Biochemist: A tryptophan stands out in the tail of our target, the Activator of Hsp90 ATPase homologue 1/2-like C-terminal domain-containing protein from Mucilaginibacter.

The target's sequence is: MKDYEKSITVSNSSEEVYAAITQHIPDWWGDDFEGASAEVGDTYNIAFGNTKKTFEIIEAVPNKKVTWLCLKAYIDMDGLETKDEWVGTRIIWMISSNAESTQLTMLHQGLNKSVECYNICEPAWDYFMASIEAYLTIGTGTPYKKKVAKLEWEG

The starting design, an 89-residue minibinder, is: QRKLFLFQQMQEVILTFKEAEAALKEGAAREAVAYIREKISQLSDEELRDVLLRRVDKLEKNIDNPEKLKELLSKYVDIAEQERNLYWP

The predicted pose of the binder on its target:
């Protein structure tokens, strides 16, 4: 059974890609973010409405690798019997570059088809991997935003 | 099902409007609005597409008013992000 894995290739430097993962999580994943994500031992909380997750940085090799350990999770999805399946899983970011391009690979170790939330978590990751790619290539991602201004509607 | 499908399409919508905002800042208003119409016309969900094409029509009616276009585009980005959150899995 294969764990979730997704790669993107961008023209950015490995330094810029590393910074996106260690310093700019709110710009591509979610802006309801608290904590720090740059050094081993840092912890952060991130929320998507009532869905909440806590991570610890357990490995950080500058411009090459970052590993997040999921310490806490509550996935607020209707019909999900087990809401904490991310706990104990690892999100492994691997960066490989040459003179022309940088490849970012994300492996979510422990997230596969045997996990109850996979049919939602897989497409959600596809969405956010496209988000970080957009952040890196056109300067703006599509993160979850906890507060959006109320505006007049045309029906 | 449809909720997740709409969630994924809203990413394309948000990026389309944001790219158009950048084009408008360069003074390319006609090109920006044409780009939006092209991308929105390719969306597969008919109801979403119809709603958004009406917003494109409003942008076209204001093609000669760059300040109004900027205002409307910014508003439509905010609305798209709010609508995306409704479909959040």

Structural biologist: That is target Trp153, in a loop beside the binder's fourth helix. All the structures and binding outcomes we discuss are computed predictions, not measurements.

Biochemist: Call the best design so far the baseline, with each mutant made from it and compared with it. In binder helix 1, Ile14 rests against target Thr142. What does Ile14 to Asn do?

Structural biologist: It is predicted to weaken binding. The mutant cannot be placed on the target with confidence, so I can only infer that a polar amide is a poor substitute for hydrocarbon here.

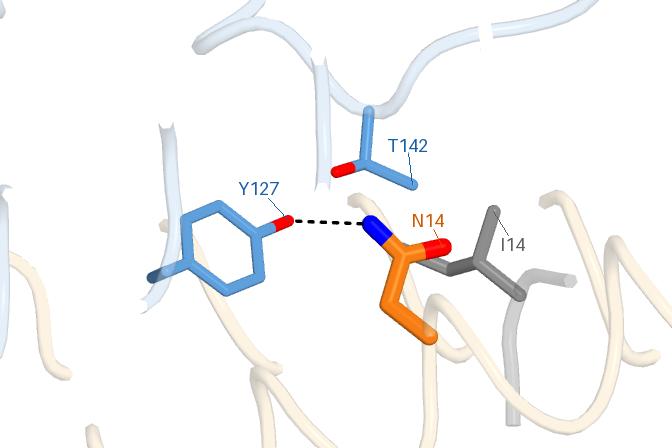
Binder Ile14 to Asn near target Tyr127 and Thr142, with the old side chain gray, the new one orange and target residues blue. Throughout, dashed lines are the polar contacts of just the one model drawn; the discussion ignores those that don't recur across predictions.

Biochemist: What about Ile14 to Leu together with Arg55 to Gln? The arginine, in helix 3, only grazes target Trp153.

Structural biologist: Predicted affinity is higher, and this becomes the baseline. Leu14 still meets target Thr142, while Gln55 lies against target Trp153 and hydrogen-bonds to the Glu154 backbone. Binder Phe17 and Tyr76 also reach the tryptophan, though Leu4 and Gln11 lose contacts. Enclosing that ring may help, but this pair alone cannot apportion the credit.

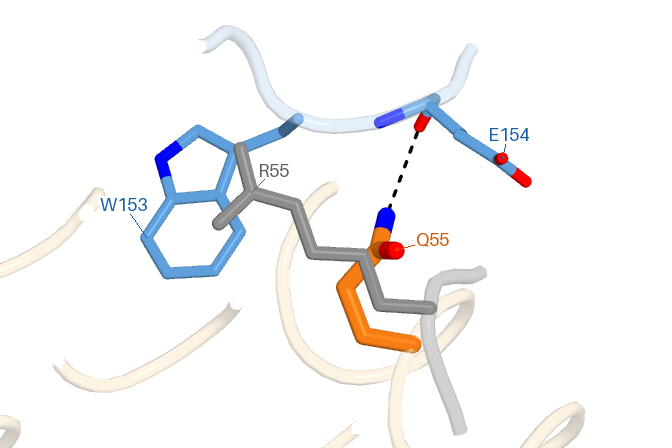
Binder Arg55 to Gln, with target Trp153 and Glu154.

Biochemist: Asp78, in helix 4, brushes target Leu151. How does Asp78 to Gln fare?

Structural biologist: It is expected to help, and it is carried forward. Gln78 settles against target Ala149 and Leu151, probably because a longer, uncharged side chain suits these nonpolar neighbours better than a short carboxylate.

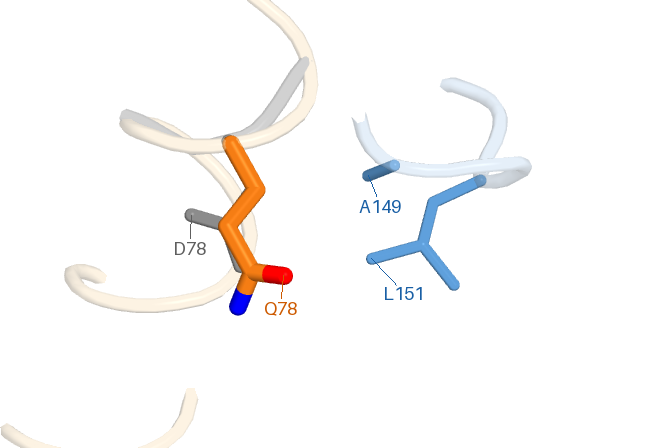
Binder Asp78 to Gln beside target Ala149 and Leu151.

Biochemist: Binder Gln8 touches target Tyr127, and binder Tyr76 touches target Trp153. Suppose we change Gln8 to Glu and Tyr76 to Gln?

Structural biologist: The pair is predicted to be harmful. Glu8 keeps its contact and Gln76 hydrogen-bonds to the tryptophan. Binder Met10 and Leu48 now meet that ring, but Phe17 leaves it and Glu83 loses its hydrogen bond there. Reduced aromatic packing could be responsible, as could the new charge.

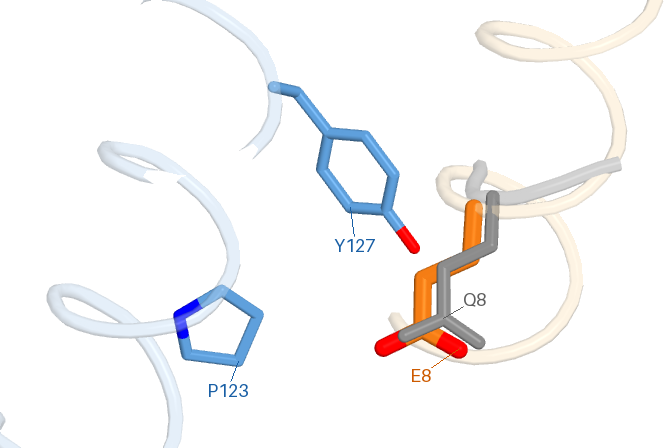
Binder Gln8 to Glu, with target Pro123 and Tyr127.

Biochemist: Ile79, in helix 4, lies across target Leu151, Glu152 and Trp153. What comes of Ile79 to Lys?

Structural biologist: Predicted affinity is lower. Lysine reaches the same residues and hydrogen-bonds to the target's Leu151 backbone, while binder Gln82 loses its bond to the target's Lys150 backbone. A flexible, charged chain probably fits this greasy spot less well.

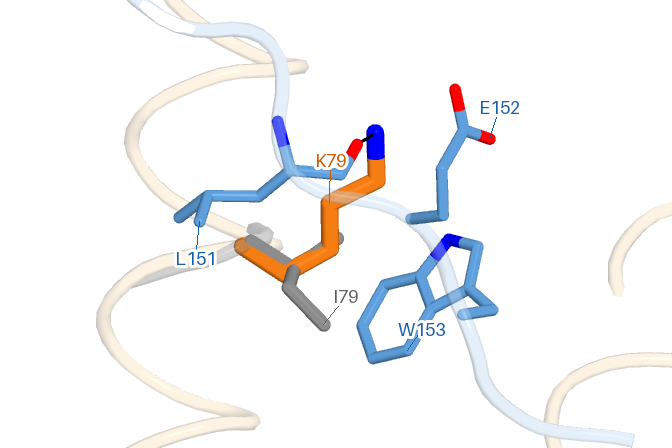
Binder Ile79 to Lys against target Leu151, Glu152 and Trp153, with the old binder laid onto the new pose.

Biochemist: On the same helix, Glu81 leans on target Lys145. And Glu81 to Asp?

Structural biologist: That is predicted to be very damaging, and no reliable bound arrangement emerges. The charge is unchanged, so I suspect the shorter reach, or aspartate's poorer fit in helices.

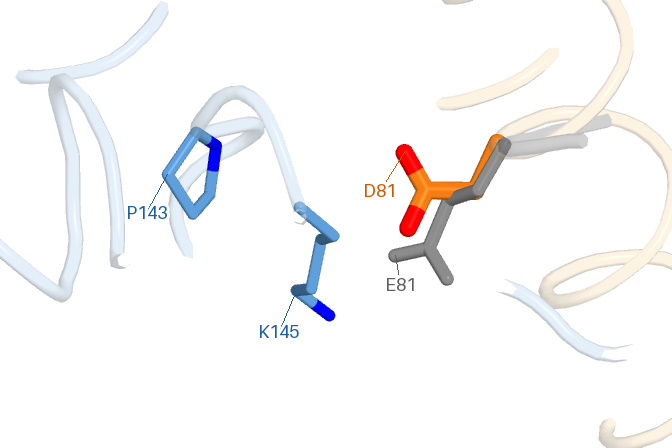
Binder Glu81 to Asp near target Pro143 and Lys145.

Biochemist: Back in helix 1, Glu19 contacts target Ile138. What happens with Glu19 to Tyr?

Structural biologist: It is predicted to strengthen binding greatly, making a new baseline. Tyr19 covers target Ala134 as well as Ile138, and a ring plausibly matches this hydrophobic helix face better than an acid. Elsewhere, binder Leu4 reaches target Ile120, and binder Glu81 trades its packing against target Lys145 for a salt bridge.

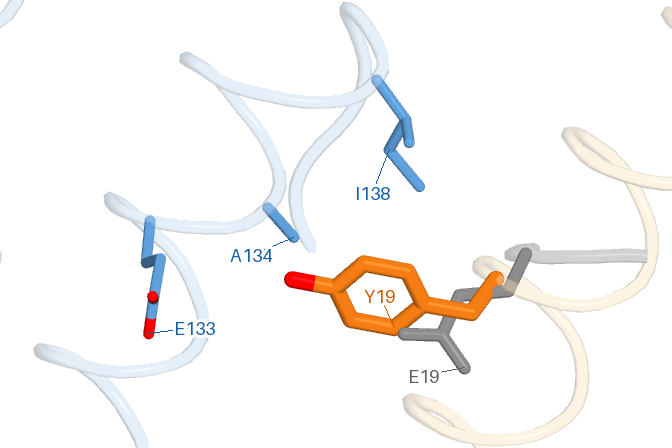
Binder Glu19 to Tyr, with target Glu133, Ala134 and Ile138.

Biochemist: Gln11, also in helix 1, sits against target Tyr127. What about Gln11 to Gly?

Structural biologist: It is predicted to be tolerated, with no real gain, so the baseline stays. Glycine hardly reaches the tyrosine, but binder Phe7 now does, and binder Leu4 meets target Pro123. Those contacts may compensate.

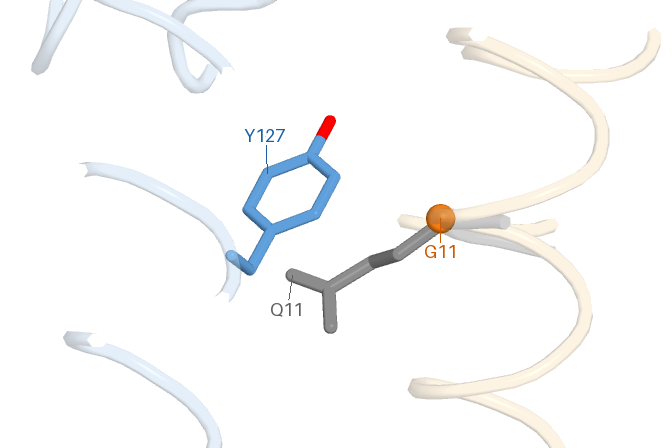
Binder Gln11 to Gly beside target Tyr127.

Biochemist: One turn along, Leu15 touches target Ala130 and Thr142. How does Leu15 to Ala compare?

Structural biologist: Predicted affinity is far lower. Alanine loses Ala130 and only skims Thr142. Binder Tyr19 also slips off target Ala134, and binder Lys18 loses its hydrogen bond to target Thr140. Leucine's bulk seems to seat this whole stretch of helix.

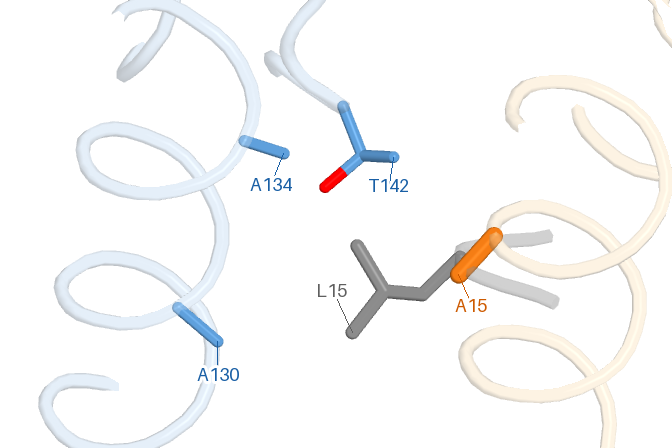
Binder Leu15 to Ala, with target Ala130, Ala134 and Thr142.

Biochemist: Pro89, at the binder's tip, lightly contacts target Asp76, Met77 and Ile120. What does Pro89 to Met do?

Structural biologist: It is expected to hurt. Methionine nestles against target Met77 and Ile120, and its backbone hydrogen-bonds to target Thr51, while binder Leu4 loses Ile120. These contacts don't readily explain the result; perhaps proline's rigidity matters.

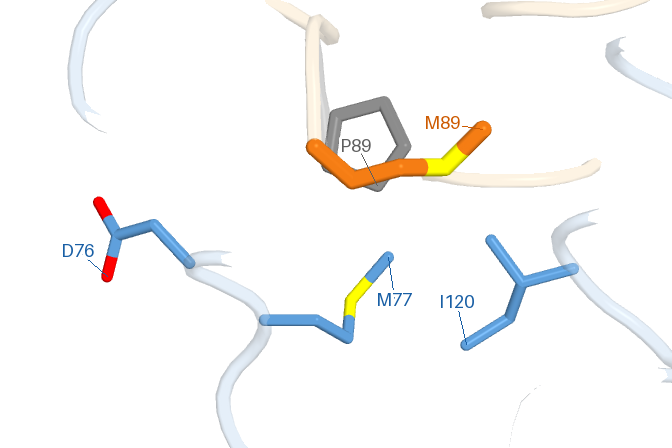
Binder Pro89 to Met near target Asp76, Met77 and Ile120.

Biochemist: Its loop neighbour Trp88 sits among target Phe48, Phe128 and Tyr144. And Trp88 to Tyr?

Structural biologist: The change is predicted to weaken binding. Tyrosine keeps target Phe48 and Tyr144 but misses Phe128, suggesting that it fills this aromatic pocket less well.

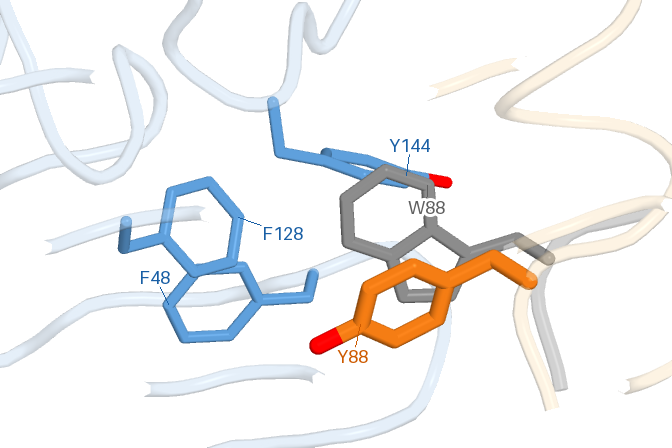
Binder Trp88 to Tyr among target Phe48, Phe128 and Tyr144.

Biochemist: Ala80, in helix 4, has only a glancing contact with target Trp153. What about Ala80 to Gly?

Structural biologist: It is predicted to be harmful. The glancing contact remains, but binder Glu83 loses its hydrogen bond to the tryptophan. Glycine may loosen the helix that positions it.

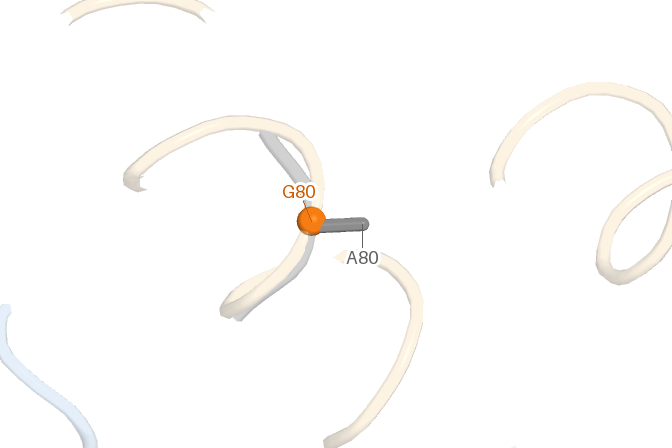
Binder Ala80 to Gly, with no target residue close enough to be drawn.

Biochemist: Binder Leu14 rests on target Thr142. What if we change Leu14 to Ile, restoring the starting residue?

Structural biologist: Predicted affinity is lower. Isoleucine still touches the threonine, but binder Lys18 now lies near the like-charged target Lys145, so the branching may affect how the helix sits. This isolates a benefit of leucine, while Gln55's own contribution remains unknown.

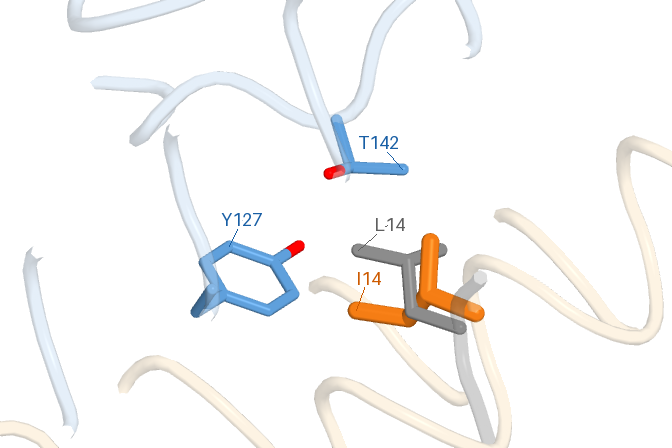
Binder Leu14 to Ile, with target Tyr127 and Thr142.

Biochemist: In helix 3, binder Lys58 lies alongside target Glu154 and forms a salt bridge with it. How does Lys58 to Arg fare?

Structural biologist: It is predicted to be harmless but no improvement, so the baseline keeps lysine. Arginine preserves both the packing and the salt bridge, which suggests that either long, positive side chain can serve this glutamate.

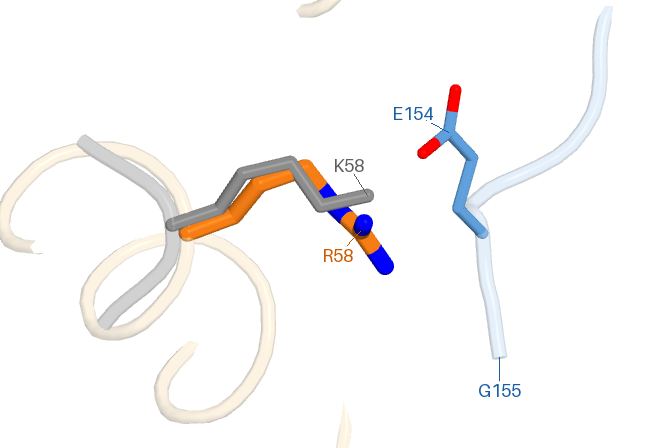
Binder Lys58 to Arg beside target Glu154 and Gly155.

Biochemist: Consider Gln11 to Ile with Gln55 to Met. The first glutamine touches target Tyr127; the second touches target Trp153 and bonds to the Glu154 backbone.

Structural biologist: Together they are expected to hurt badly. Both replacements keep their aromatic partners, but methionine cannot make that hydrogen bond, and binder Phe17 and Tyr76 come away from the tryptophan. A looser hold on the tail is plausible, though neither change is tested alone.

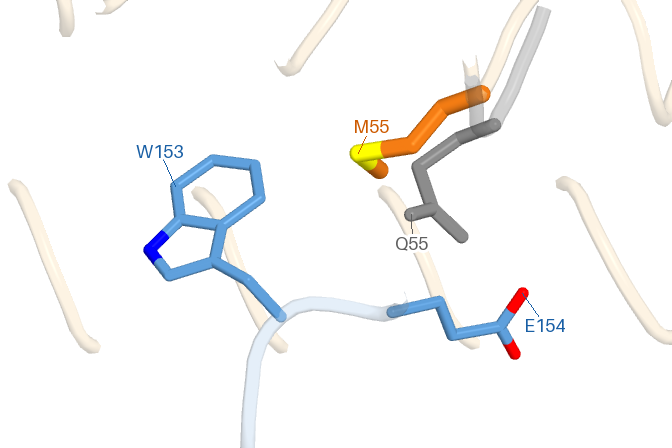
Binder Gln55 to Met, with target Trp153 and Glu154.

Biochemist: Binder Ile79 spans target Leu151 through Trp153, and binder Trp88 occupies the aromatic pocket. What about Ile79 to Phe with Trp88 to Phe?

Structural biologist: This mutant's predicted affinity is much lower. Phe88 still reaches target Phe48, Phe128 and Tyr144, but Phe79 keeps only Trp153. Binder Glu83 lets go of that tryptophan, and binder Gln82 leaves target Val148. A ring at 79 may crowd the tail, and a smaller one at 88 may underfill the pocket; their effects cannot be separated here.

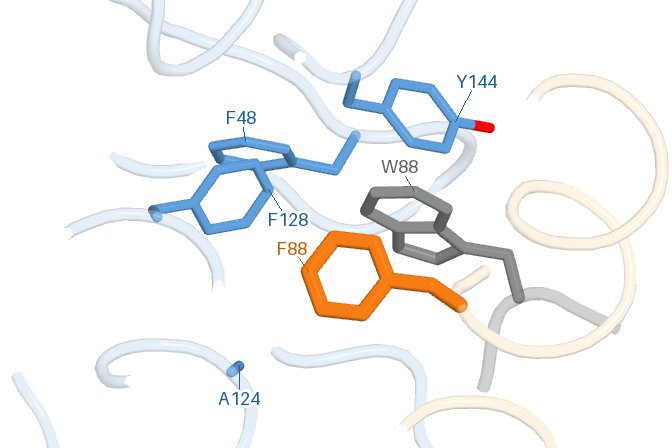
Binder Trp88 to Phe among target Phe48, Ala124, Phe128 and Tyr144.

Biochemist: Binder Val51, in helix 3, sits against target Trp153, which binder Ala80 just brushes. Suppose we combine Val51 to Glu with Ala80 to Pro?

Structural biologist: The combination is predicted to be severely damaging. There is no trustworthy model of the complex from which to read contacts. Proline could kink helix 4, and glutamate could place a charge in the tryptophan's nonpolar surroundings. Either might be enough.

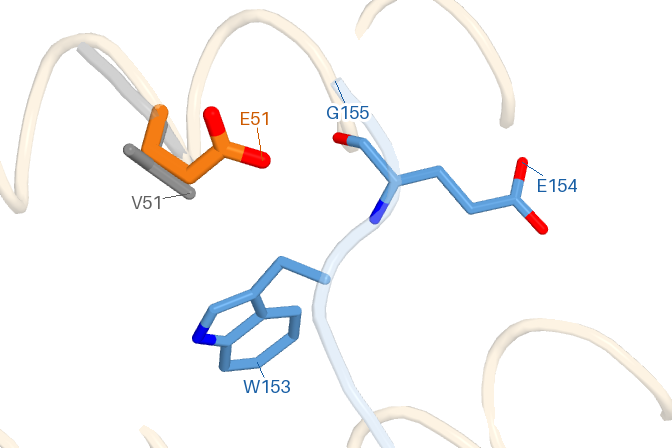
Binder Val51 to Glu near target Trp153, Glu154 and Gly155, with the mutant laid onto the baseline's pose.

Biochemist: And Ile79 to Val with Asn85 to Gly, both in helix 4? The isoleucine lies on the target's tail, and the asparagine hydrogen-bonds to the backbone of target Lys145.

Structural biologist: They are predicted to weaken binding sharply. Valine retains target Leu151, Glu152 and Trp153, but Gly85 makes no lasting contact, and binder Glu83 loses its hydrogen bond to the tryptophan. The missing bonds and a more flexible helix may be responsible, though valine's smaller size could also contribute.

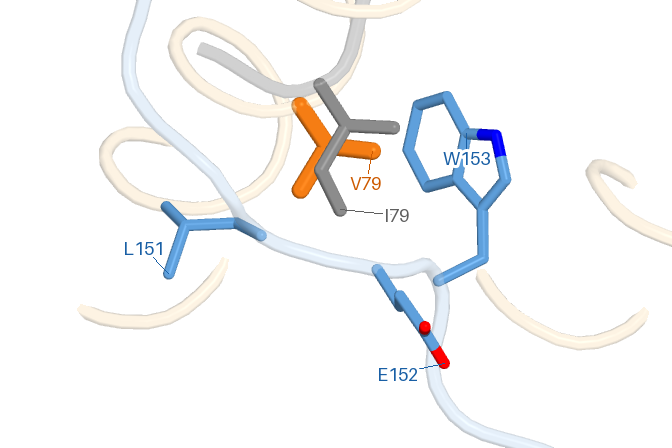
Binder Ile79 to Val against target Leu151, Glu152 and Trp153.

Biochemist: Which design comes out best overall?

Structural biologist: The one carrying Ile14 to Leu, Glu19 to Tyr, Arg55 to Gln and Asp78 to Gln. Its predicted affinity is far higher than the starting design's, and its interface is modelled with confidence.

Its sequence is: QRKLFLFQQMQEVLLTFKYAEAALKEGAAREAVAYIREKISQLSDEELRDVLLRQVDKLEKNIDNPEKLKELLSKYVQIAEQERNLYWP

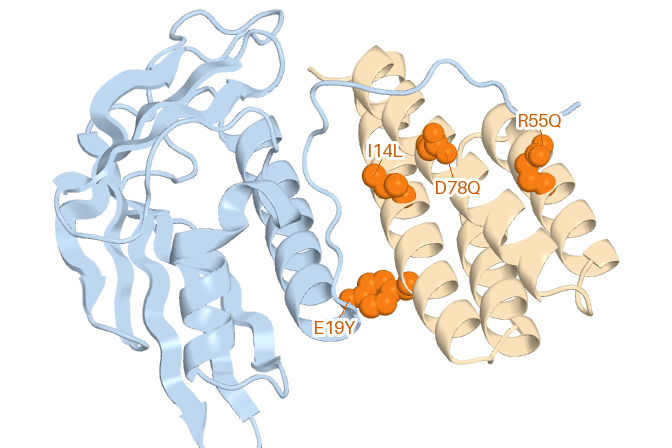
The whole final complex, with the target pale blue, the binder pale orange and the side chains that differ from the start as orange spheres.

Biochemist: So what does this target want from a binder?

Structural biologist: The predictions favor a hold on three regions. Binder helix 1 should offer nonpolar bulk: leucine at 14 against target Thr142, leucine at 15 against target Ala130 and Thr142, and tyrosine at 19 over target Ala134 and Ile138. The pocket of target Phe48, Phe128 and Tyr144 is best served by tryptophan at binder position 88, with proline following it. In the tail, target Trp153 is surrounded by binder Phe17, Val51, Leu52, Tyr76 and Ile79, with Gln55 and Glu83 adding hydrogen bonds there and uncharged Gln78 covering target Leu151.

Polar contacts complete the modelled interface. Binder Glu81 and Asn85 engage target Lys145, binder Arg84 bonds to target Tyr127 and the nearby loop backbone, and either lysine or arginine at binder position 58 pairs with target Glu154.

Biochemist: And what should a binder avoid?

Structural biologist: The predictions disfavor shrinking the side chains at 15, 81 or 88, putting asparagine or isoleucine at 14, lysine at 79 or glycine at 80, and leaving acids at 19 and 78, where they face nonpolar surface. They favor side chains whose length and shape match each patch, since keeping the charge or adding a hydrogen bond does not by itself preserve predicted affinity.